User: How can a nanobody grip a site where aromatic and small nonpolar side chains lie among charged and polar loops? The target is a cupin type-2 domain-containing protein from an Acidimicrobiaceae bacterium.

Target: MSRTEFDRIRTEGGYDEPYVVDFAVRGNPEMHAHPFDAVLLMTSGEFTLKFESNEQQMRAGDLCMVEAGTLHAEVCNAGEAIAIAAARPVSS

Starting nanobody: QVQLVESGGGSVQAGGSLRLSCAASGTISSIAYMGWFRQAPGKEREGVAALFRKYGAPYYADSVKGRFTVSLDNAKNTVYLQMNSLKPEDTALYYCAAVRDPFANAMRAEDYDYWGQGTQVTVSA

Computed backbone of the complex, before any changes:
């Protein structure tokens, strides 16, 4: 997925301005949840996004959306896992 | 920039209570998390409690759940840590911290950008 398409999804979905996140540095391998909706696009490297009952391998070009309150963990064994990520207030 | 000023530390006997305050000032509108960390002598700084500012959603270390409560006074831009049923193991220098990035780990000290000077809590047996 391109950055342009990500920005369209972000803007149309009411997501805030994005952050650059390296999950090799900031990844939390323990289960946690955020009180906001998140969308991310991988730009380089890889990591495993784990949920309670499944997991998703994230590589450059992959997009993922995580709803507020969803338990997940970020496991990175690679040297980098860079994404652009945006948060959205919880809405109806 | 963000300035954080802690208060409310002191000495108390085991079983007692204290309430810490952290007043935030500066460019605080984009702060995502405010958190409480502590460092006991010879130990690493550890997350105690944190709050996602926008919704007041709390996070707690397992060692303090049920005893400590983090809360926010929006009017004063002040975060509180109500500490009940204090134990000698709670003795530490307590820090207030803040971070703008909502993708930070709320309970990890390395992810926080702004720090107060700390307030000492001492719990006697």
């Amino acid at each position: 997925m391109s950055r342009t398409e990500f920005d369209r999804i972000r803007t149309e979905g009411g997501y805030d301005e994005p952050y650059v996140v390296d999950f090799a540095v900031r990844g939390n391998p323990e289960m946690h949840a955020h009180p906001f909706d998140a969308v991310l696009l991988m730009t380089s490297g890889e990591f495993t996004l784990k949920f309670e009952s499944n997991e998703q391998q994230m590589r450059a070009g992959d997009l993922c959306m995580v709803e507020a309150g969803t338990l997940h963990a970020e496991v990175c064994n690679a040297g980098e896992a860079i994404a652009i990520a945006a948060a959205r207030p919880v809405s109806s | 920039q963000v300035q954080l000023v802690e208060s409310g530390g002191g000495s108390v006997q085991a079983g007692g209570s204290l309430r810490l305050s952290c007043a935030a000032s500066g460019t605080i509108s984009s702060i995502a998390y405010m958190g409480w960390f502590r460092q006991a002598p010879g130990k690493e700084r550890e997350g105690v409690a944190a709050l996602f500012r926008k919704y007041g959603a709390p996070y707690y270390a397992d060692s303090v759940k049920g005893r400590f409560t983090v809360s926010l006074d929006n009017a004063k831009n002040t975060v509180y840590l109500q500490m009940n049923s204090l134990k000698p193991e709670d003795t530490a220098l307590y820090y207030c911290a803040a971070v703008r990035d909502p993708f930070a780990n709320a309970m990890r000290a390395e992810d926080y950008d702004y720090w107060g000077q700390g307030t000492q809590v001492t719990v006697s047996a």

Model: It has to cover the nonpolar surface while accommodating the polar groups around it. All structures and outcomes here are computed predictions, with nothing measured in a lab. Numbering is sequential along each chain and follows no antibody scheme.

User: What does Tyr59Leu do in the binder's CDR2?

Model: It ranks better and becomes the baseline. Tyrosine hydrogen-bonds to the backbone of target Ala33, whereas leucine rests against target Pro35, a plausible nonpolar match. Binder Tyr33 also reaches that proline, and binder Lys54 and Tyr55 gain polar bonds to target Asp16 as some other contacts lapse, so the benefit may be partly indirect.

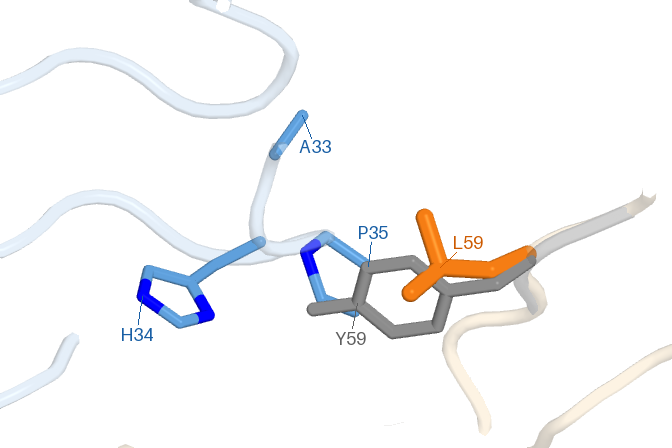
Tyr59Leu, with the old side chain in gray overlaid on the new pose, the new one in orange, and target Ala33, His34 and Pro35 in blue. These views use one predicted model apiece and draw its polar contacts as dashes; the text goes by what most predictions agree on, which may be fewer bonds.

User: And Phe52Gly with Tyr55Phe, in the same loop?

Model: The pair ranks far worse, and the binder cannot be placed reliably. Glycine removes the ring touching target Phe36, while phenylalanine lacks the hydroxyl of Tyr55, which hydrogen-bonds to target Asp16 and the Ala87 backbone. Either loss could be responsible.

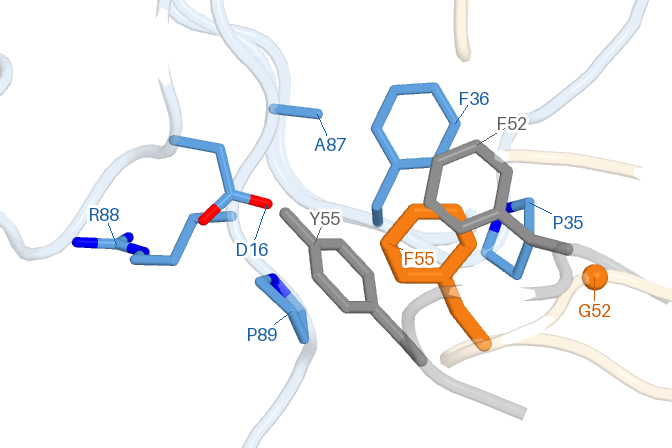
Phe52Gly and Tyr55Phe beside target Asp16, Phe36 and Ala87.

User: What about Asp101Gln with Asp111Tyr in CDR3?

Model: That is a large predicted loss, leaving the docking uncertain. Neutral glutamine cannot keep Asp101's salt bridge to target Arg26, and tyrosine adds bulk where Asp111 only grazes that arginine. Their effects cannot be separated.

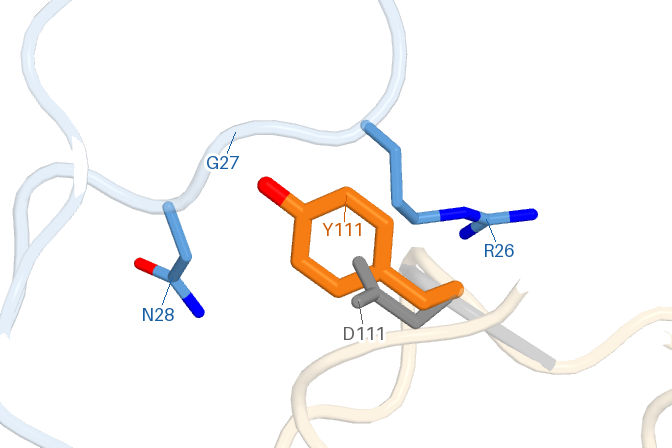
Asp111Tyr, overlaid on the earlier pose, near target Arg26, Gly27 and Asn28.

User: How do Tyr55Leu and Asn105Asp fare together?

Model: They score far below the baseline. The binder shifts, and Leu55 touches target Pro35 and Pro89 without tyrosine's hydrogen bonds. In CDR3, Asn105 lies against target Asn28 and His32, but aspartate only brushes Asn28. Both positions give up contacts.

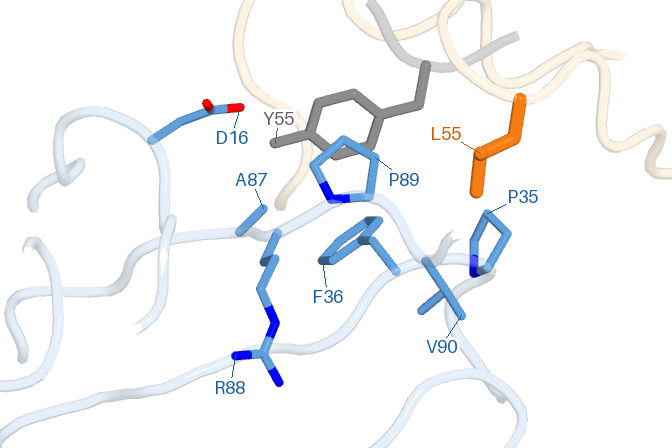
Tyr55Leu among target Asp16, Pro35, Ala87 and Pro89.

User: What happens with Leu59Glu?

Model: The modelled interaction gets much weaker. Glutamate finds no lasting partner in place of leucine's contact with target Pro35, and binder Tyr55 loses target Asp16. A charge probably suits this nonpolar spot poorly.

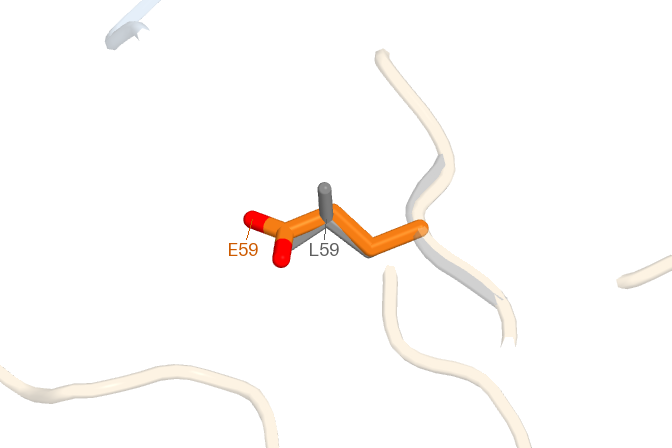
Leu59Glu, with the old binder overlaid on the new pose.

User: And Phe103His with Ala104Phe in CDR3?

Model: This variant is predicted to be very damaging and yields no dependable complex. Phe103 sits among target Tyr19, Val21, Phe36, Ala38, Ala85 and Ala86. Histidine may be too polar for that patch, or a ring too large where Ala104 skims target His34.

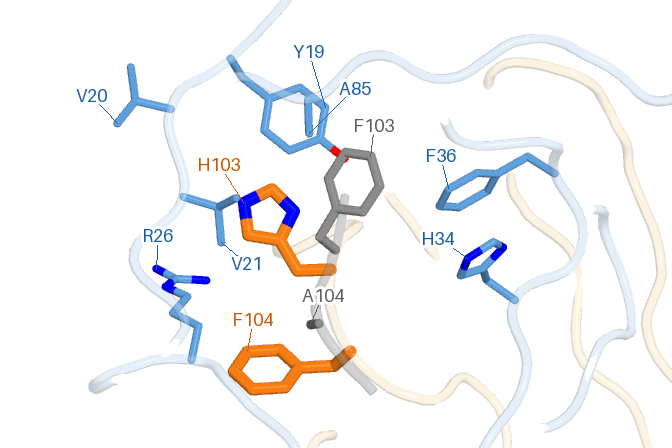
Phe103His and Ala104Phe near target Tyr19, Val21, His34 and Phe36.

User: How does Leu59Phe compare?

Model: It ranks far worse. The ring still meets target Pro35, but binder Tyr33 loses that proline and binder Tyr55 loses target Asp16. The extra bulk seems to disturb the surrounding contacts.

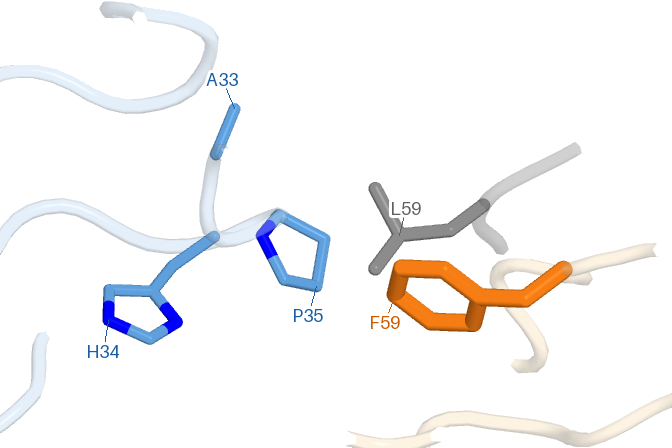
Leu59Phe beside target Ala33, His34 and Pro35.

User: And Leu59Ile?

Model: It scores below the baseline. Isoleucine gives up target Pro35 and only brushes Ala33. Since it matches leucine in size and nonpolar character, branching nearer the backbone is the likely problem.

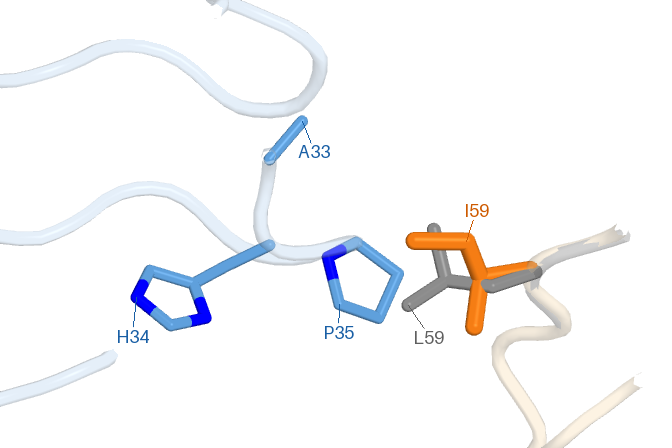
Leu59Ile beside target Ala33, His34 and Pro35.

User: What about Ala57Glu in CDR2 with Phe103Gly?

Model: The predicted loss is large. Position 57 keeps touching target Pro35, but glycine leaves the nonpolar patch mostly uncovered. New hydrogen bonds from binder Asn105 and Arg108 do not compensate. The missing ring is a plausible cause, though the added charge may contribute.

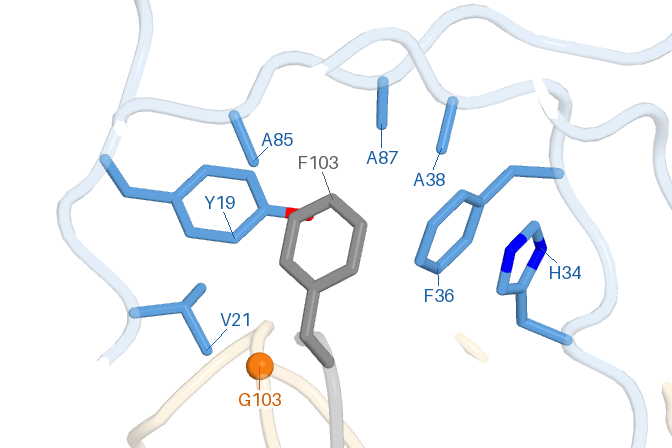
Phe103Gly among target Tyr19, Val21, Phe36 and Ala85.

User: What does Phe103Tyr do alone?

Model: It ranks far worse. Of phenylalanine's target partners, only Tyr19 and Ala85 remain. The patch probably lacks either room or a polar partner for the hydroxyl.

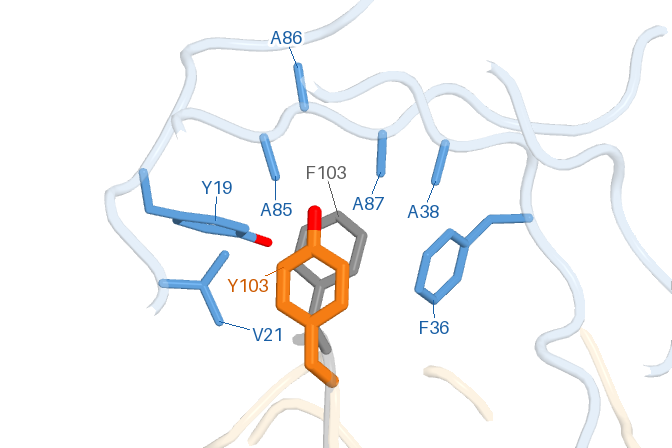
Phe103Tyr among target Tyr19, Phe36, Ala38 and Ala85.

User: And Asn105Val?

Model: The modelled interaction gets weaker. Both side chains lie against target Asn28 and His32, so the contacts do not explain it. An amide may simply suit those polar neighbours better.

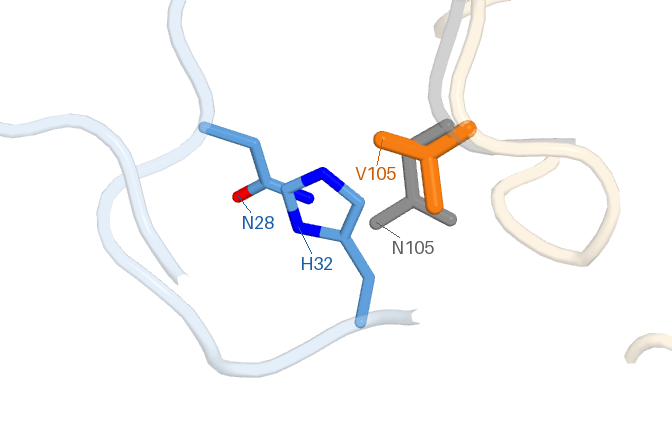
Asn105Val beside target Asn28 and His32.

User: How does Phe52Ser fare?

Model: It is a predicted loss. Small, polar serine holds no steady contact where the ring meets target Phe36. The binder shifts and its Tyr55 loses the bond to the target's Ala87 backbone, suggesting that Phe52 helps position CDR2.

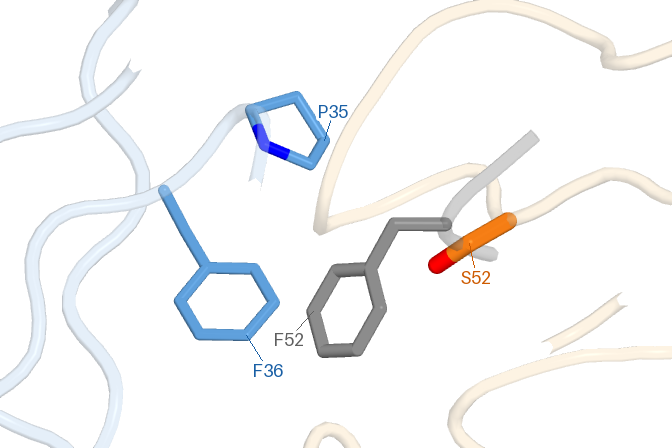
Phe52Ser beside target Pro35 and Phe36.

User: What about Asp101Phe with Asp111Glu?

Model: The pair scores above the baseline, and both substitutions carry forward. Phe101 gives up the salt bridge but stays against target Arg26 and adds Tyr19 and Val21. Position 111 trades a glancing contact with target Arg26 for one with Asn28. Broader nonpolar coverage may explain the gain, though neither substitution is tested alone.

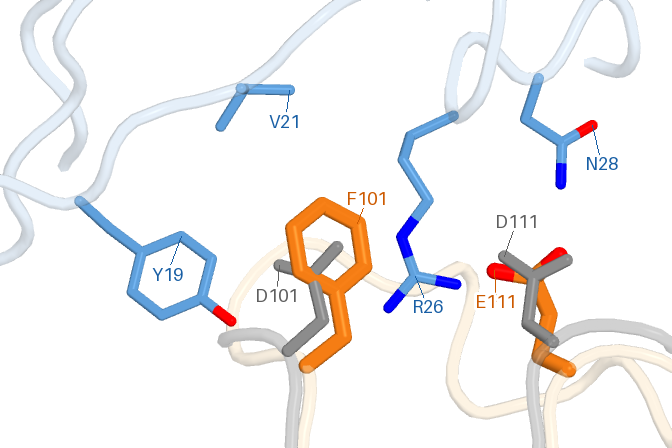
Asp101Phe and Asp111Glu near target Tyr19, Val21, Arg26 and Asn28.

User: And Tyr33Leu in CDR1?

Model: It is predicted to be very damaging. Leucine loses tyrosine's contact with target Pro35, and binder Ala57 and Leu59 leave the proline too. The aromatic side chain may organize this whole cluster.

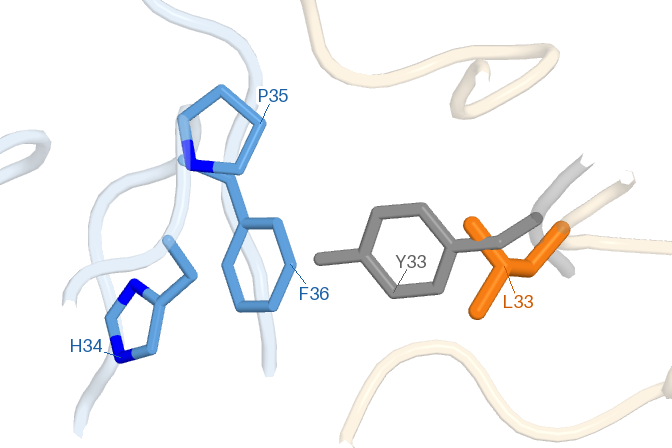
Tyr33Leu beside target His34, Pro35 and Phe36.

User: What happens with Leu59Asn?

Model: It scores far below the baseline, with no trustworthy placement. Asparagine is near leucine's size but polar, which suggests that the contact with target Pro35 depends on a nonpolar surface as well as on shape.

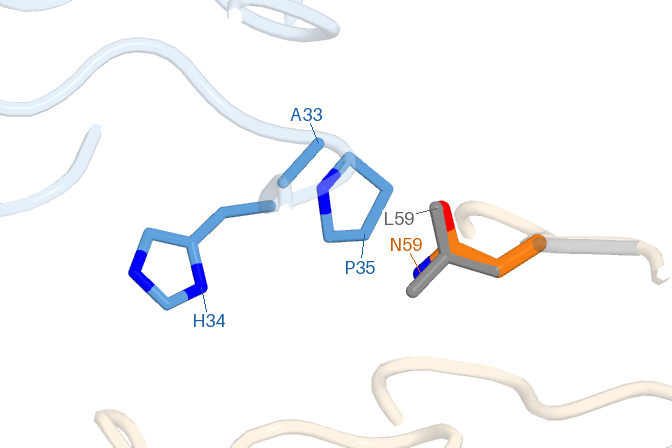
Leu59Asn, overlaid on the earlier pose, near target Ala33, His34 and Pro35.

User: And Phe52Ile?

Model: That brings a large predicted loss and an unresolved binding mode. Isoleucine is nonpolar, but its branched shape apparently cannot replace a flat ring against target Phe36.

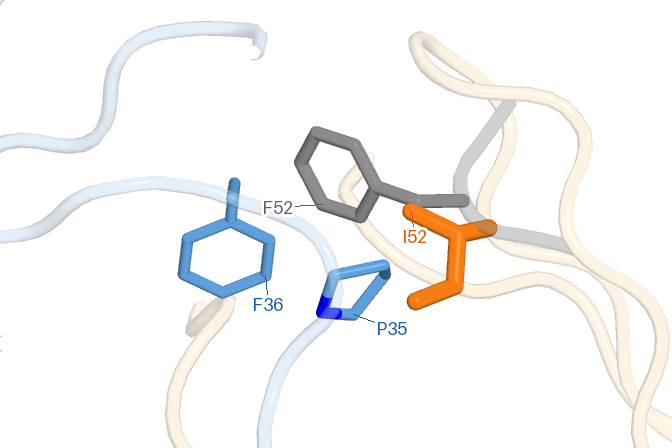
Phe52Ile beside target Pro35 and Phe36.

User: How does Leu59Phe fare alongside Arg108His in CDR3?

Model: The variant ranks far worse and has no reliable docked structure. It replaces both the leucine on target Pro35 and the arginine that forms a salt bridge with target Glu30. Leu59Phe alone is damaging on an earlier baseline, so histidine's share is unclear.

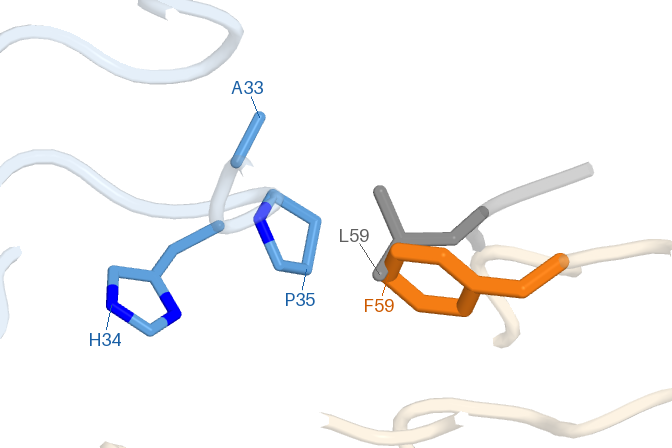
Leu59Phe near target Ala33, His34 and Pro35.

User: What does Arg108Asp do?

Model: It gives a large predicted gain and joins the baseline. The salt bridge to target Glu30 gives way to a hydrogen bond with target Asn28. Binder Glu111 also bonds to that asparagine, and binder Phe103 adds target Ala87. These contacts may outweigh the like charge now close to Glu30, though they do not fully explain so large a gain.

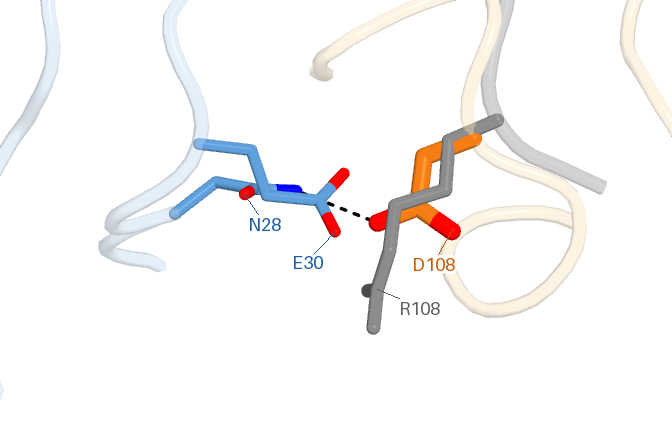
Arg108Asp beside target Asn28 and Glu30.

User: And Phe103Ile?

Model: It ranks far worse, and the binder's position becomes uncertain. In this baseline the ring covers target Phe36, Ala85, Ala86 and Ala87, a span that a shorter, branched side chain probably cannot match.

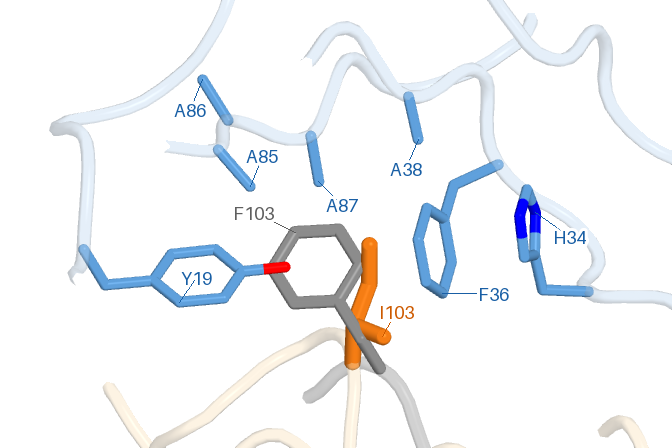
Phe103Ile among target Phe36, Ala85, Ala86 and Ala87.

User: Which design ranks best overall?

Model: The one carrying Tyr59Leu, Asp101Phe, Arg108Asp and Asp111Glu. It ranks far above the start, with a confidently predicted interface.

Final nanobody: QVQLVESGGGSVQAGGSLRLSCAASGTISSIAYMGWFRQAPGKEREGVAALFRKYGAPLYADSVKGRFTVSLDNAKNTVYLQMNSLKPEDTALYYCAAVRFPFANAMDAEEYDYWGQGTQVTVSA

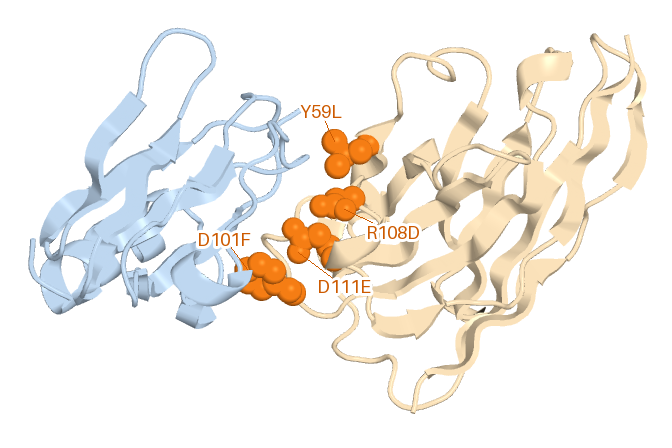
The final complex, with the target pale blue, the binder pale orange and the changed side chains as orange spheres.

User: What does this target want from a binder?

Model: The predictions favor closely fitted nonpolar side chains flanked by hydrogen bonds. In CDR3, that means Phe103 against target Phe36 and Ala85 to Ala87, and probably Phe101 across target Tyr19, Val21 and Arg26. Binder Tyr33, Ala57 and Leu59 gather around target Pro35, while binder Phe52 supplies a ring for target Phe36.

On the polar edges, the favored design directs Lys54 and Tyr55 toward target Asp16, and Asn105, Asp108 and Glu111 toward target Asn28. The predictions argue against removing the rings at binder positions 33, 52 and 103, adding a hydroxyl at 103, or making 59 polar, aromatic or branched near the backbone. They also caution against keeping a salt bridge for its own sake, since the best design gives up those to target Arg26 and Glu30.